# Fitting a minibinder to a BD-FAE-like domain

The surface covered by this binder was a largely hydrophobic stretch of beta sheet, flanked by helices and edged with loops. It belonged to a bacterial BD-FAE-like domain-containing protein.

Target sequence: MSYDIKVEDVEYIRHAGAPLLARLYRPQGTGPFPIMVELHGGAWCRSDRLADKVIHEPLARSGVIVAAPDWRQPPVAPYPASFQDIHYAIRWLKARANDLGSRPDMVGSMGN

Starting minibinder, 78 residues: GEEELLEILELFLEALEKFYEEVENNDNLAEPFREFMEEFSDKFKKFGEKHGFKIHIGFFPDDDDDEEIEKFLKKFLN

Co-folded model of the target and the binder:
């Protein structure tokens, strides 16, 4: 099945007035679609153009909601800021899974 | 490079197709999704070993997943 996709940036947390965004690649159609949190390389995953073309967009066209969050890393903030941000992003997505066309029990992640 | 990423995509899509066959046949999607994630993880472990890099996979089906999320993140961020 191939789906049209909609790509949008959403705020998942705000630190001292500065938002952190996640890029959502959302298949358009009847769900439920699983959510895959893609953690590819450094803090600014949603800006990775190669991963967009090769991973994020093709997965979304196949019926997966792909979420690529940004997170804080040094020098912006030391560990454990990265841990805290990604943990919160996963919980944030689970809490909104039904609204996104998914289910809270269909959330996973991939990182390298 | 790009060729490795395309191979990763092919492995993921193969597992995803099996998942959607189960969705059509089941009202309870948590177990099919768990099986999908396990098969995906197994394939990607082998792929990473073959190519000399490590891929971390996490699955968070429960309302109280904090321990599982923390384990995944400790591996990914180390």
């Amino acid at each position: 099945m191939s789906y049209d996709i909609k790509v949008e940036d959403v705020e998942y947390i705000r630190h001292a007035g500065a938002p952190l965004l996640a890029r959502l690649y959302r298949p358009q159609g009847t769900g439920p679609f699983p959510i895959m949190v893609e953690l590819h390389g450094g803090a600014w995953c949603r800006s990775d153009r190669l991963a967009d073309k090769v991973i994020h967009e093709p997965l979304a066209r196949s019926g997966v909601i792909v979420a690529a969050p940004d997170w804080r890393q040094p020098p912006v903030a030391p560990y454990p800021a990265s841990f805290q941000d990604i943990h919160y992003a996963i919980r944030w997505l689970k809490a909104r899974a039904n609204d996104l066309g998914s289910r809270p029990d269909m959330v996973g992640s991939m990182g390298n | 490079g790009e060729e490795e990423l395309l191979e990763i995509l092919e492995l993921f899509l193969e597992a995803l197709e099996k998942f959607y066959e189960e969705v059509e046949n089941n009202d309870n999607l948590a177990e099919p999704f768990r099986e999908f994630m396990e098969e995906f993880s197994d394939k990607f472990k082998k792929f990473g070993e073959k190519h000399g890099f490590k891929i971390h996979i996490g699955f968070f089906p429960d309302d109280d997943d904090d321990e599982e999320i923390e384990k995944f993140l400790k591996k990914f961020l180390n």

The binder's first helix lay along target residues Val54 to Val64, and its second covered target Pro34, Met36, Met106 and Met110. A short binder strand paired with the target strand running from Val107 to Gly111, while the third helix rested against target Phe83, His87 and Ile90.

In each round, a script made replacements in the best design so far, called the working design. All structures and effects described here were predicted by a model, and none was tested experimentally.

## The flanking helices and the loop after the strand

Round 1 tried L9W and I69E, which made the predicted interaction far weaker than that of the starting design. In the first helix, binder Trp9 kept leucine's contacts with target Pro58 and Leu59 and added a hydrogen bond to the backbone of target Val54. In the third, binder Glu69 traded packing against target His87 and Ile90 for a salt bridge with target Arg91. The new polar bonds may have been poor compensation for uncovering a hydrophobic patch, although tryptophan's bulk could also have hurt.

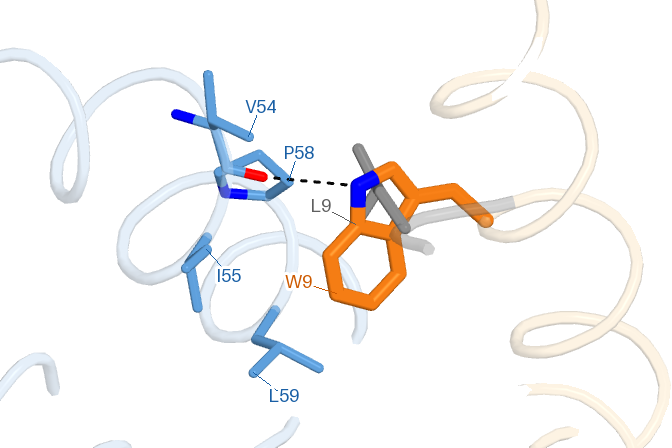
L9W beside target Val54, Ile55, Pro58 and Leu59, with the old side chain in gray, the new one in orange and target residues in blue. Dashes in these pictures mark polar contacts in a single prediction; the text counts only contacts that most of the models share.

In round 2, the effect of F19V and P61K on predicted binding was negative. Binder Phe19 had reached from the first helix to target Pro34 and Met106, whereas the short valine made no lasting contact. Binder loop position 61 only grazed target Lys94 and Asp105, before and after. Either the smaller side chain at 19 or the loss of proline's rigidity could have been responsible.

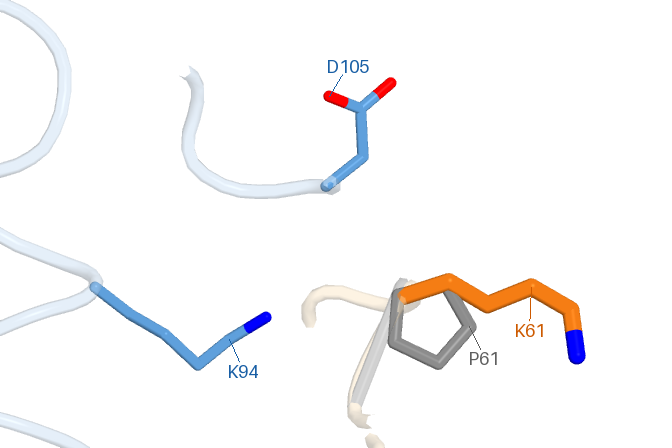
P61K near target Lys94 and Asp105.

Round 3 brought I57V and F60Y, and modelled binding stayed put. Binder Tyr60 preserved phenylalanine's packing and backbone bonds, adding a hydrogen bond to target Ser109 and packing against target Val107. On the binder strand, the shorter Val57 largely let go of target Met110. A gain and a loss may have cancelled, or neither may have mattered much.

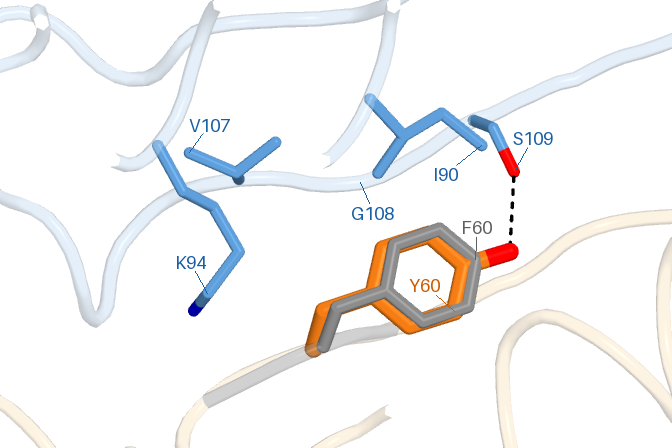
F60Y among target Ile90, Lys94, Val107, Gly108 and Ser109.

For E2F and E70M in round 4, the prediction was unchanged binding. Near the binder's N-terminus, Phe2 settled against target Leu50 and Val54, which glutamate had hardly reached. In the third helix, binder Met70 kept target Phe83 but lost target His87. Extra hydrophobic surface brought no evident benefit, and the starting sequence remained the working design.

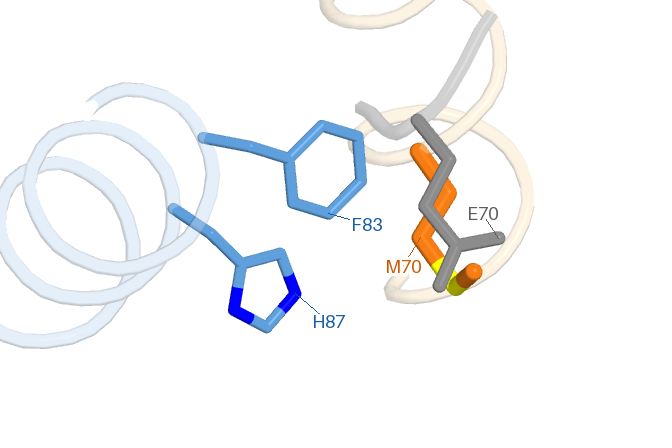
E70M beside target Phe83 and His87.

When A15L and F60Y were introduced in round 5, the modelled complex was tighter. Binder Tyr60 again hydrogen-bonded to target Ser109 while its ring stayed against target Ile90, a fitting arrangement for an aromatic side chain with a polar tip. Binder position 15 had no persistent target contact as alanine or leucine, so any contribution was probably indirect, perhaps through packing of the first helix within the binder. Neither replacement was tested alone, and both entered the working design.

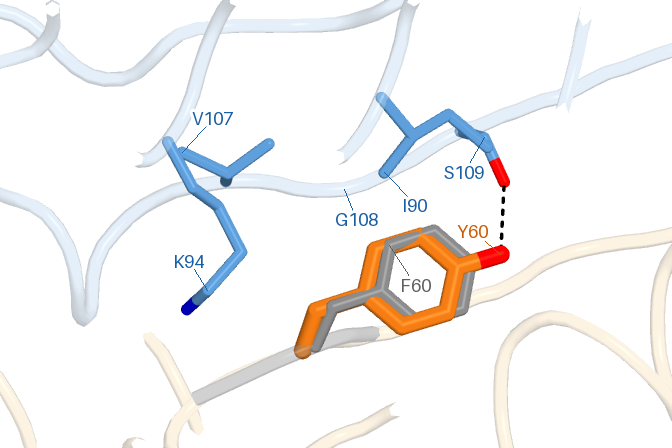
F60Y with target Ile90, Lys94 and Val107 to Ser109.

## The paired strand and the helices around it

Round 6 tried F36Q and G58E, which weakened the predicted interaction relative to the new working design. In the second helix, binder Gln36 lost phenylalanine's light touch on target Met36, and nearby binder Phe40 came away from target Met110. Binder Glu58 kept glycine's backbone hydrogen bond to target Ser109. With that pairing intact, the cost may have come from placing polar side chains in mostly nonpolar surroundings.

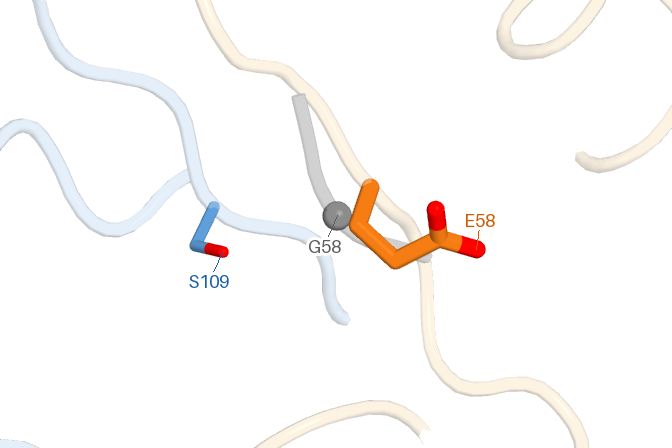
G58E opposite target Ser109.

The computed effect of L16V and I57V on binding, in round 7, was positive. Binder Val16, in the first helix, touched target Ser62 and Val64 just as leucine had, while binder Val57 again drew back from target Met110. Meanwhile, binder Phe40 gained contact with target Met36, and binder Phe44 with target Met110. The smaller side chains may have let the second helix settle onto the sheet. Both replacements were carried forward.

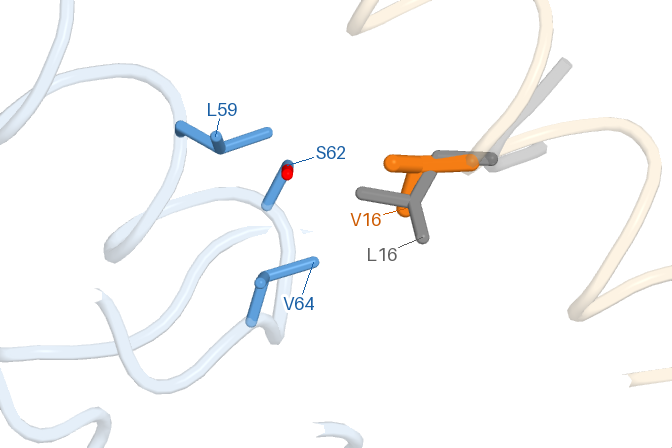
L16V beside target Leu59, Ser62 and Val64.

Round 8 placed E70K and L73F in the third helix, and predicted binding went down sharply. Binder Lys70 still lay against target Phe83 despite the reversed charge. Binder Phe73 retained target Phe83 and Ile86 but exchanged His87 for Ser82, while binder Leu77 lost target Ser82 and Phe83. The larger ring may have displaced its neighbour one turn along, though the charge change could have contributed.

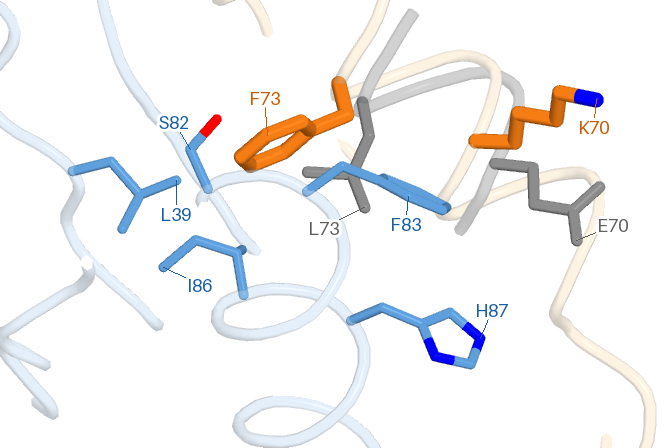
L73F and E70K with target Leu39, Ser82, Phe83, Ile86 and His87.

For F19M and F72R in round 9, the prediction was improved binding. The direct contacts did not explain this: binder Met19 only brushed target Pro34, and binder Arg72, in the third helix, gave up phenylalanine's packing against target Leu39, Ser109 and Met110. Elsewhere, however, binder Phe12 regained target Met36, and binder Asn26 met target Gly31 and hydrogen-bonded to the backbone of target Pro32. The binder may have seated itself differently, and the pair joined the working design.

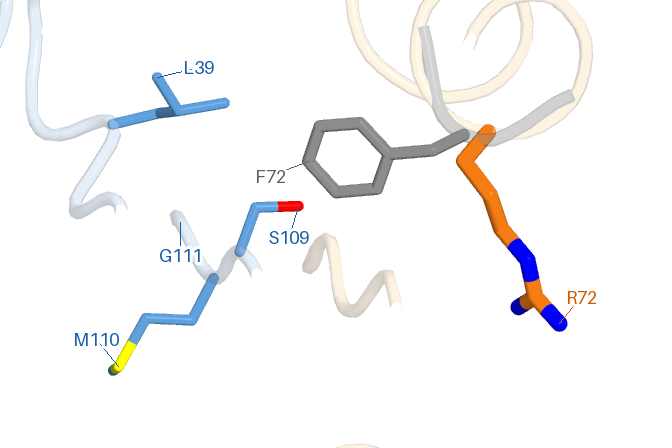
F72R with target Leu39, Ser109, Met110 and Gly111.

## Along the helical faces

With L5M and K74N introduced in round 10, the modelled complex was no tighter or looser. Binder Met5 extended the first helix's contact from target Ile55 to Leu50 and Val54. Binder Asn74 stayed against target Phe83 and hydrogen-bonded to target Tyr79, but binder Leu77 lost that same tyrosine. These shifts at the margins seemed to offer little net gain, and neither replacement was kept.

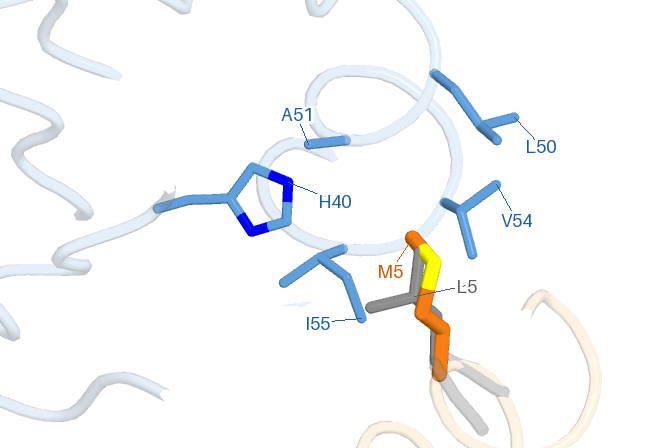
L5M near target His40, Leu50, Ala51, Val54 and Ile55.

Relative to the working design, I8M and K46E in round 11 made the predicted interaction neither stronger nor weaker. In the first helix, binder Ile8 had skimmed target Met110 and Asn112, whereas the longer methionine rested on target Ile55 and Met110. Binder position 46, in the second helix, made no stable target contact with either charge. Once more, added packing did not translate into an advantage, and the pair was set aside.

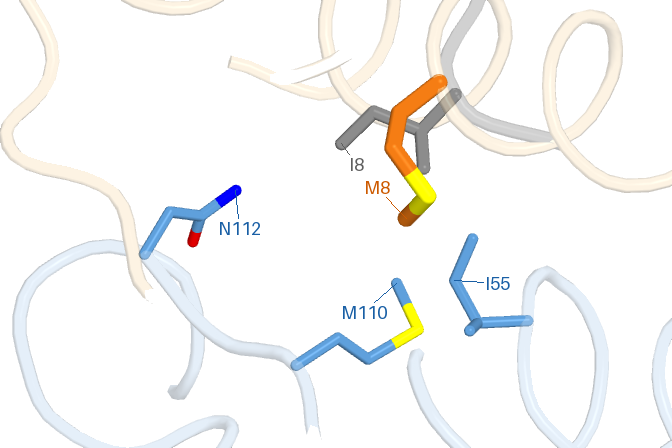
I8M beside target Ile55, Met110 and Asn112.

In round 12, the effect of L29M and M37K on computed binding was strongly negative. Both sat in the second helix. Binder Leu29 had covered target Pro34 and Met106, but methionine lay against target Asp105 instead, with a backbone hydrogen bond. Binder Lys37 lost methionine's contact with target Met36, and binder Asn26 released the target loop. A charge facing the hydrophobic sheet plausibly shifted the helix, though the two replacements could not be separated.

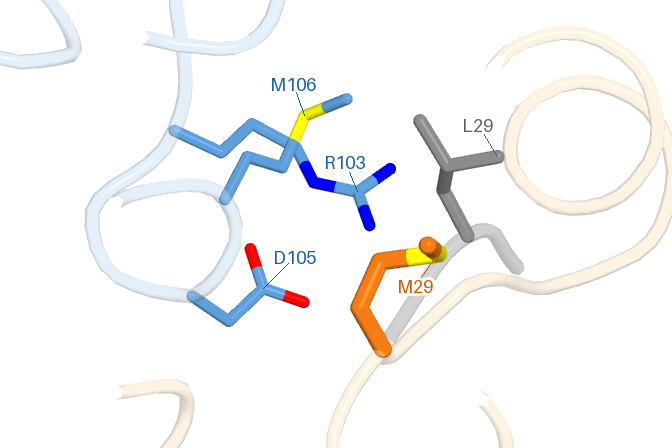
L29M near target Arg103, Asp105 and Met106, with the old binder laid onto the new pose.

Round 13 made F76M and N78M at the binder's C-terminal end, and predicted binding went down. Binder Phe76 had spanned target Leu39, Gly111 and Asn112, of which methionine held only Leu39. Binder Met78 lost asparagine's hydrogen bond to target Tyr79 and most of its packing there. Flexible methionine was apparently a poor substitute for a broad ring, a polar amide, or both.

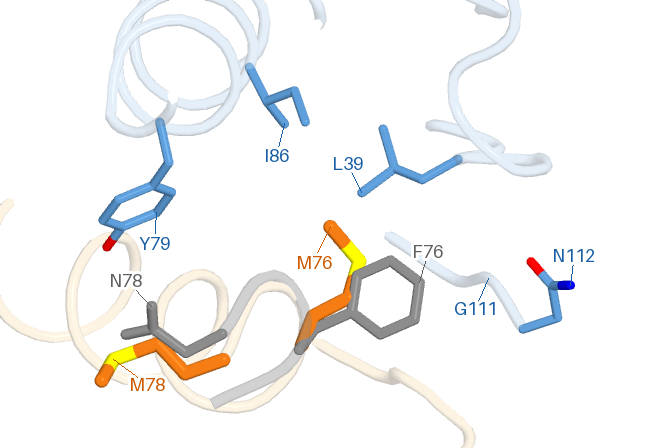
F76M and N78M with target Leu39, Tyr79, Ile86, Gly111 and Asn112.

For L5F and L9I in round 14, the model called binding unchanged. Binder Phe5 kept target Ile55 and added target Trp44, while binder Ile9 moved from target Pro58 to Ile55 and Leu59. This end of the first helix seemed to accept several hydrophobic shapes about equally well. The working design stayed as it was.

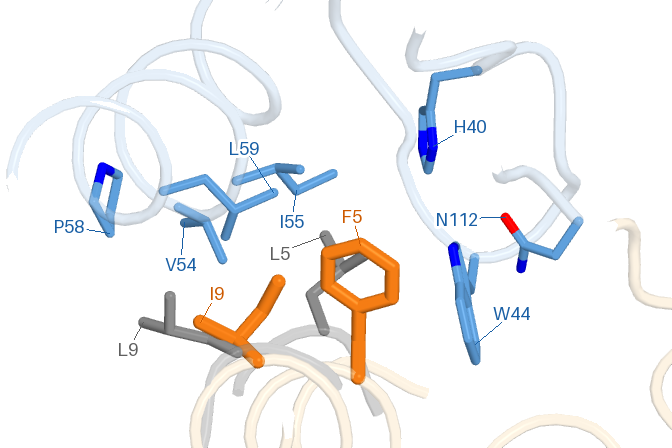
L5F and L9I among target Trp44, Val54, Ile55, Pro58 and Leu59.

## The loops at the rim

When D27Y and D65E were introduced in round 15, the predicted complex was weaker. Binder Asp27 had only glanced off target Gly31 and Pro32, and tyrosine found no regular partner, while neighbouring binder Asn26 lost its hold on both. In the loop before the third helix, binder Glu65 lost aspartate's salt bridge to target Lys94. Since the charge was the same, that bridge probably depended on side-chain length.

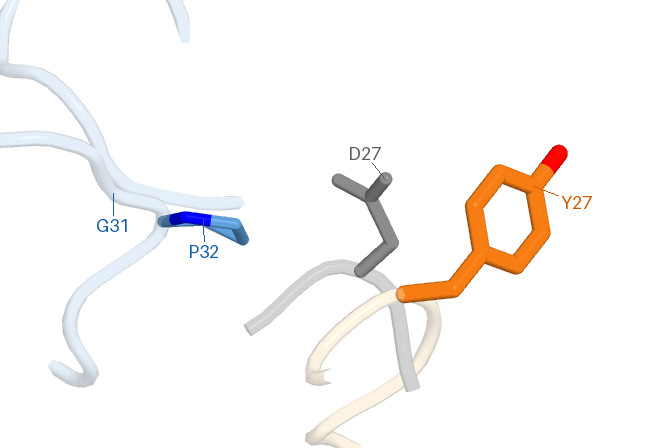
D27Y near target Gly31 and Pro32.

Round 16 tried N26V and F36L, which made the computed interaction weaker than that of the working design. Binder Val26, lacking an amide, lost the hydrogen bond to the backbone of target Pro32 and kept only faint contact with that loop. In the second helix, binder Leu36 no longer reached target Met36 as phenylalanine had. Either loss could have explained the decline, and the pair was dropped.

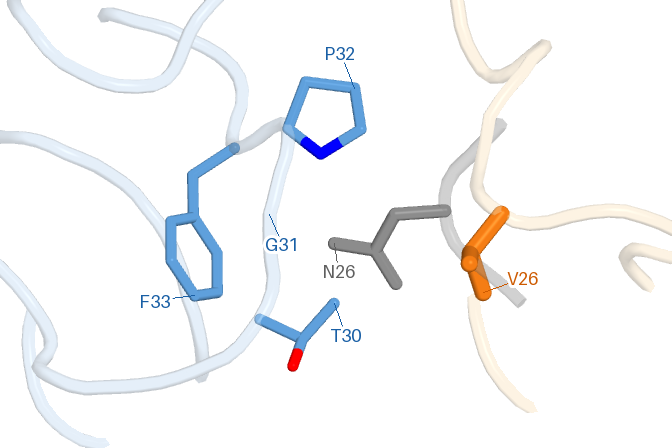
N26V beside target Thr30, Gly31, Pro32 and Phe33.

## The interface as a whole

The best design was the one formed in round 9, carrying A15L, L16V, F19M, I57V, F60Y and F72R. It was predicted to bind far better than the start, and its interface was modelled with confidence.

Final sequence: GEEELLEILELFLELVEKMYEEVENNDNLAEPFREFMEEFSDKFKKFGEKHGFKIHVGFYPDDDDDEEIEKRLKKFLN

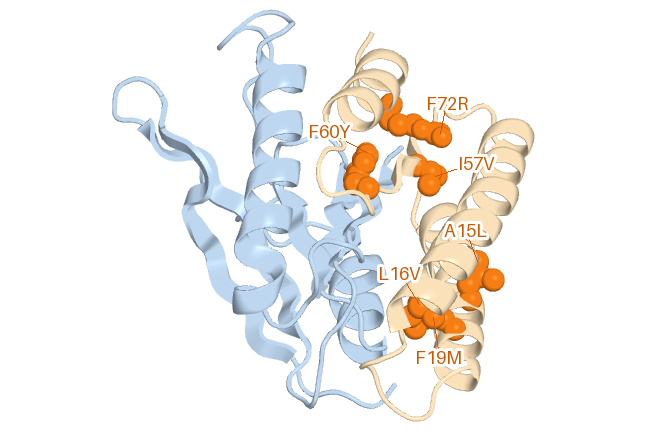
The final complex, with the target in pale blue, the binder in pale orange and side chains that differ from the start as orange spheres.

The predictions favored a hydrophobic face over the target's Pro34, Met36, Met106 and Met110, supplied by binder Phe12, Leu29, Phe33, Phe36, Met37, Phe40 and Phe44. Beside it, binder His56 and Gly58 paired with the target strand through their backbones, and binder Tyr60 combined an aromatic ring with a hydrogen bond to target Ser109. On the third helix, the preferred pattern was aliphatic side chains at binder positions 69, 73 and 77, with a ring at 76.

At the rim, the predictions favored short polar residues: binder Asn26 for the backbone of target Pro32, binder Asp65 for target Lys94, and binder Asn78 for target Tyr79. Valine sufficed at binder positions 16 and 57, rings were dispensable at 19 and 72 when replaced together by methionine and arginine, and extra packing at 2, 5 and 8 brought no evident gain.

Because replacements came in pairs, the cautions remained inferences. The largest predicted losses argued against putting a charge at binder position 37 or 69, where it would replace hydrophobic packing, and against crowding position 73 with an aromatic ring.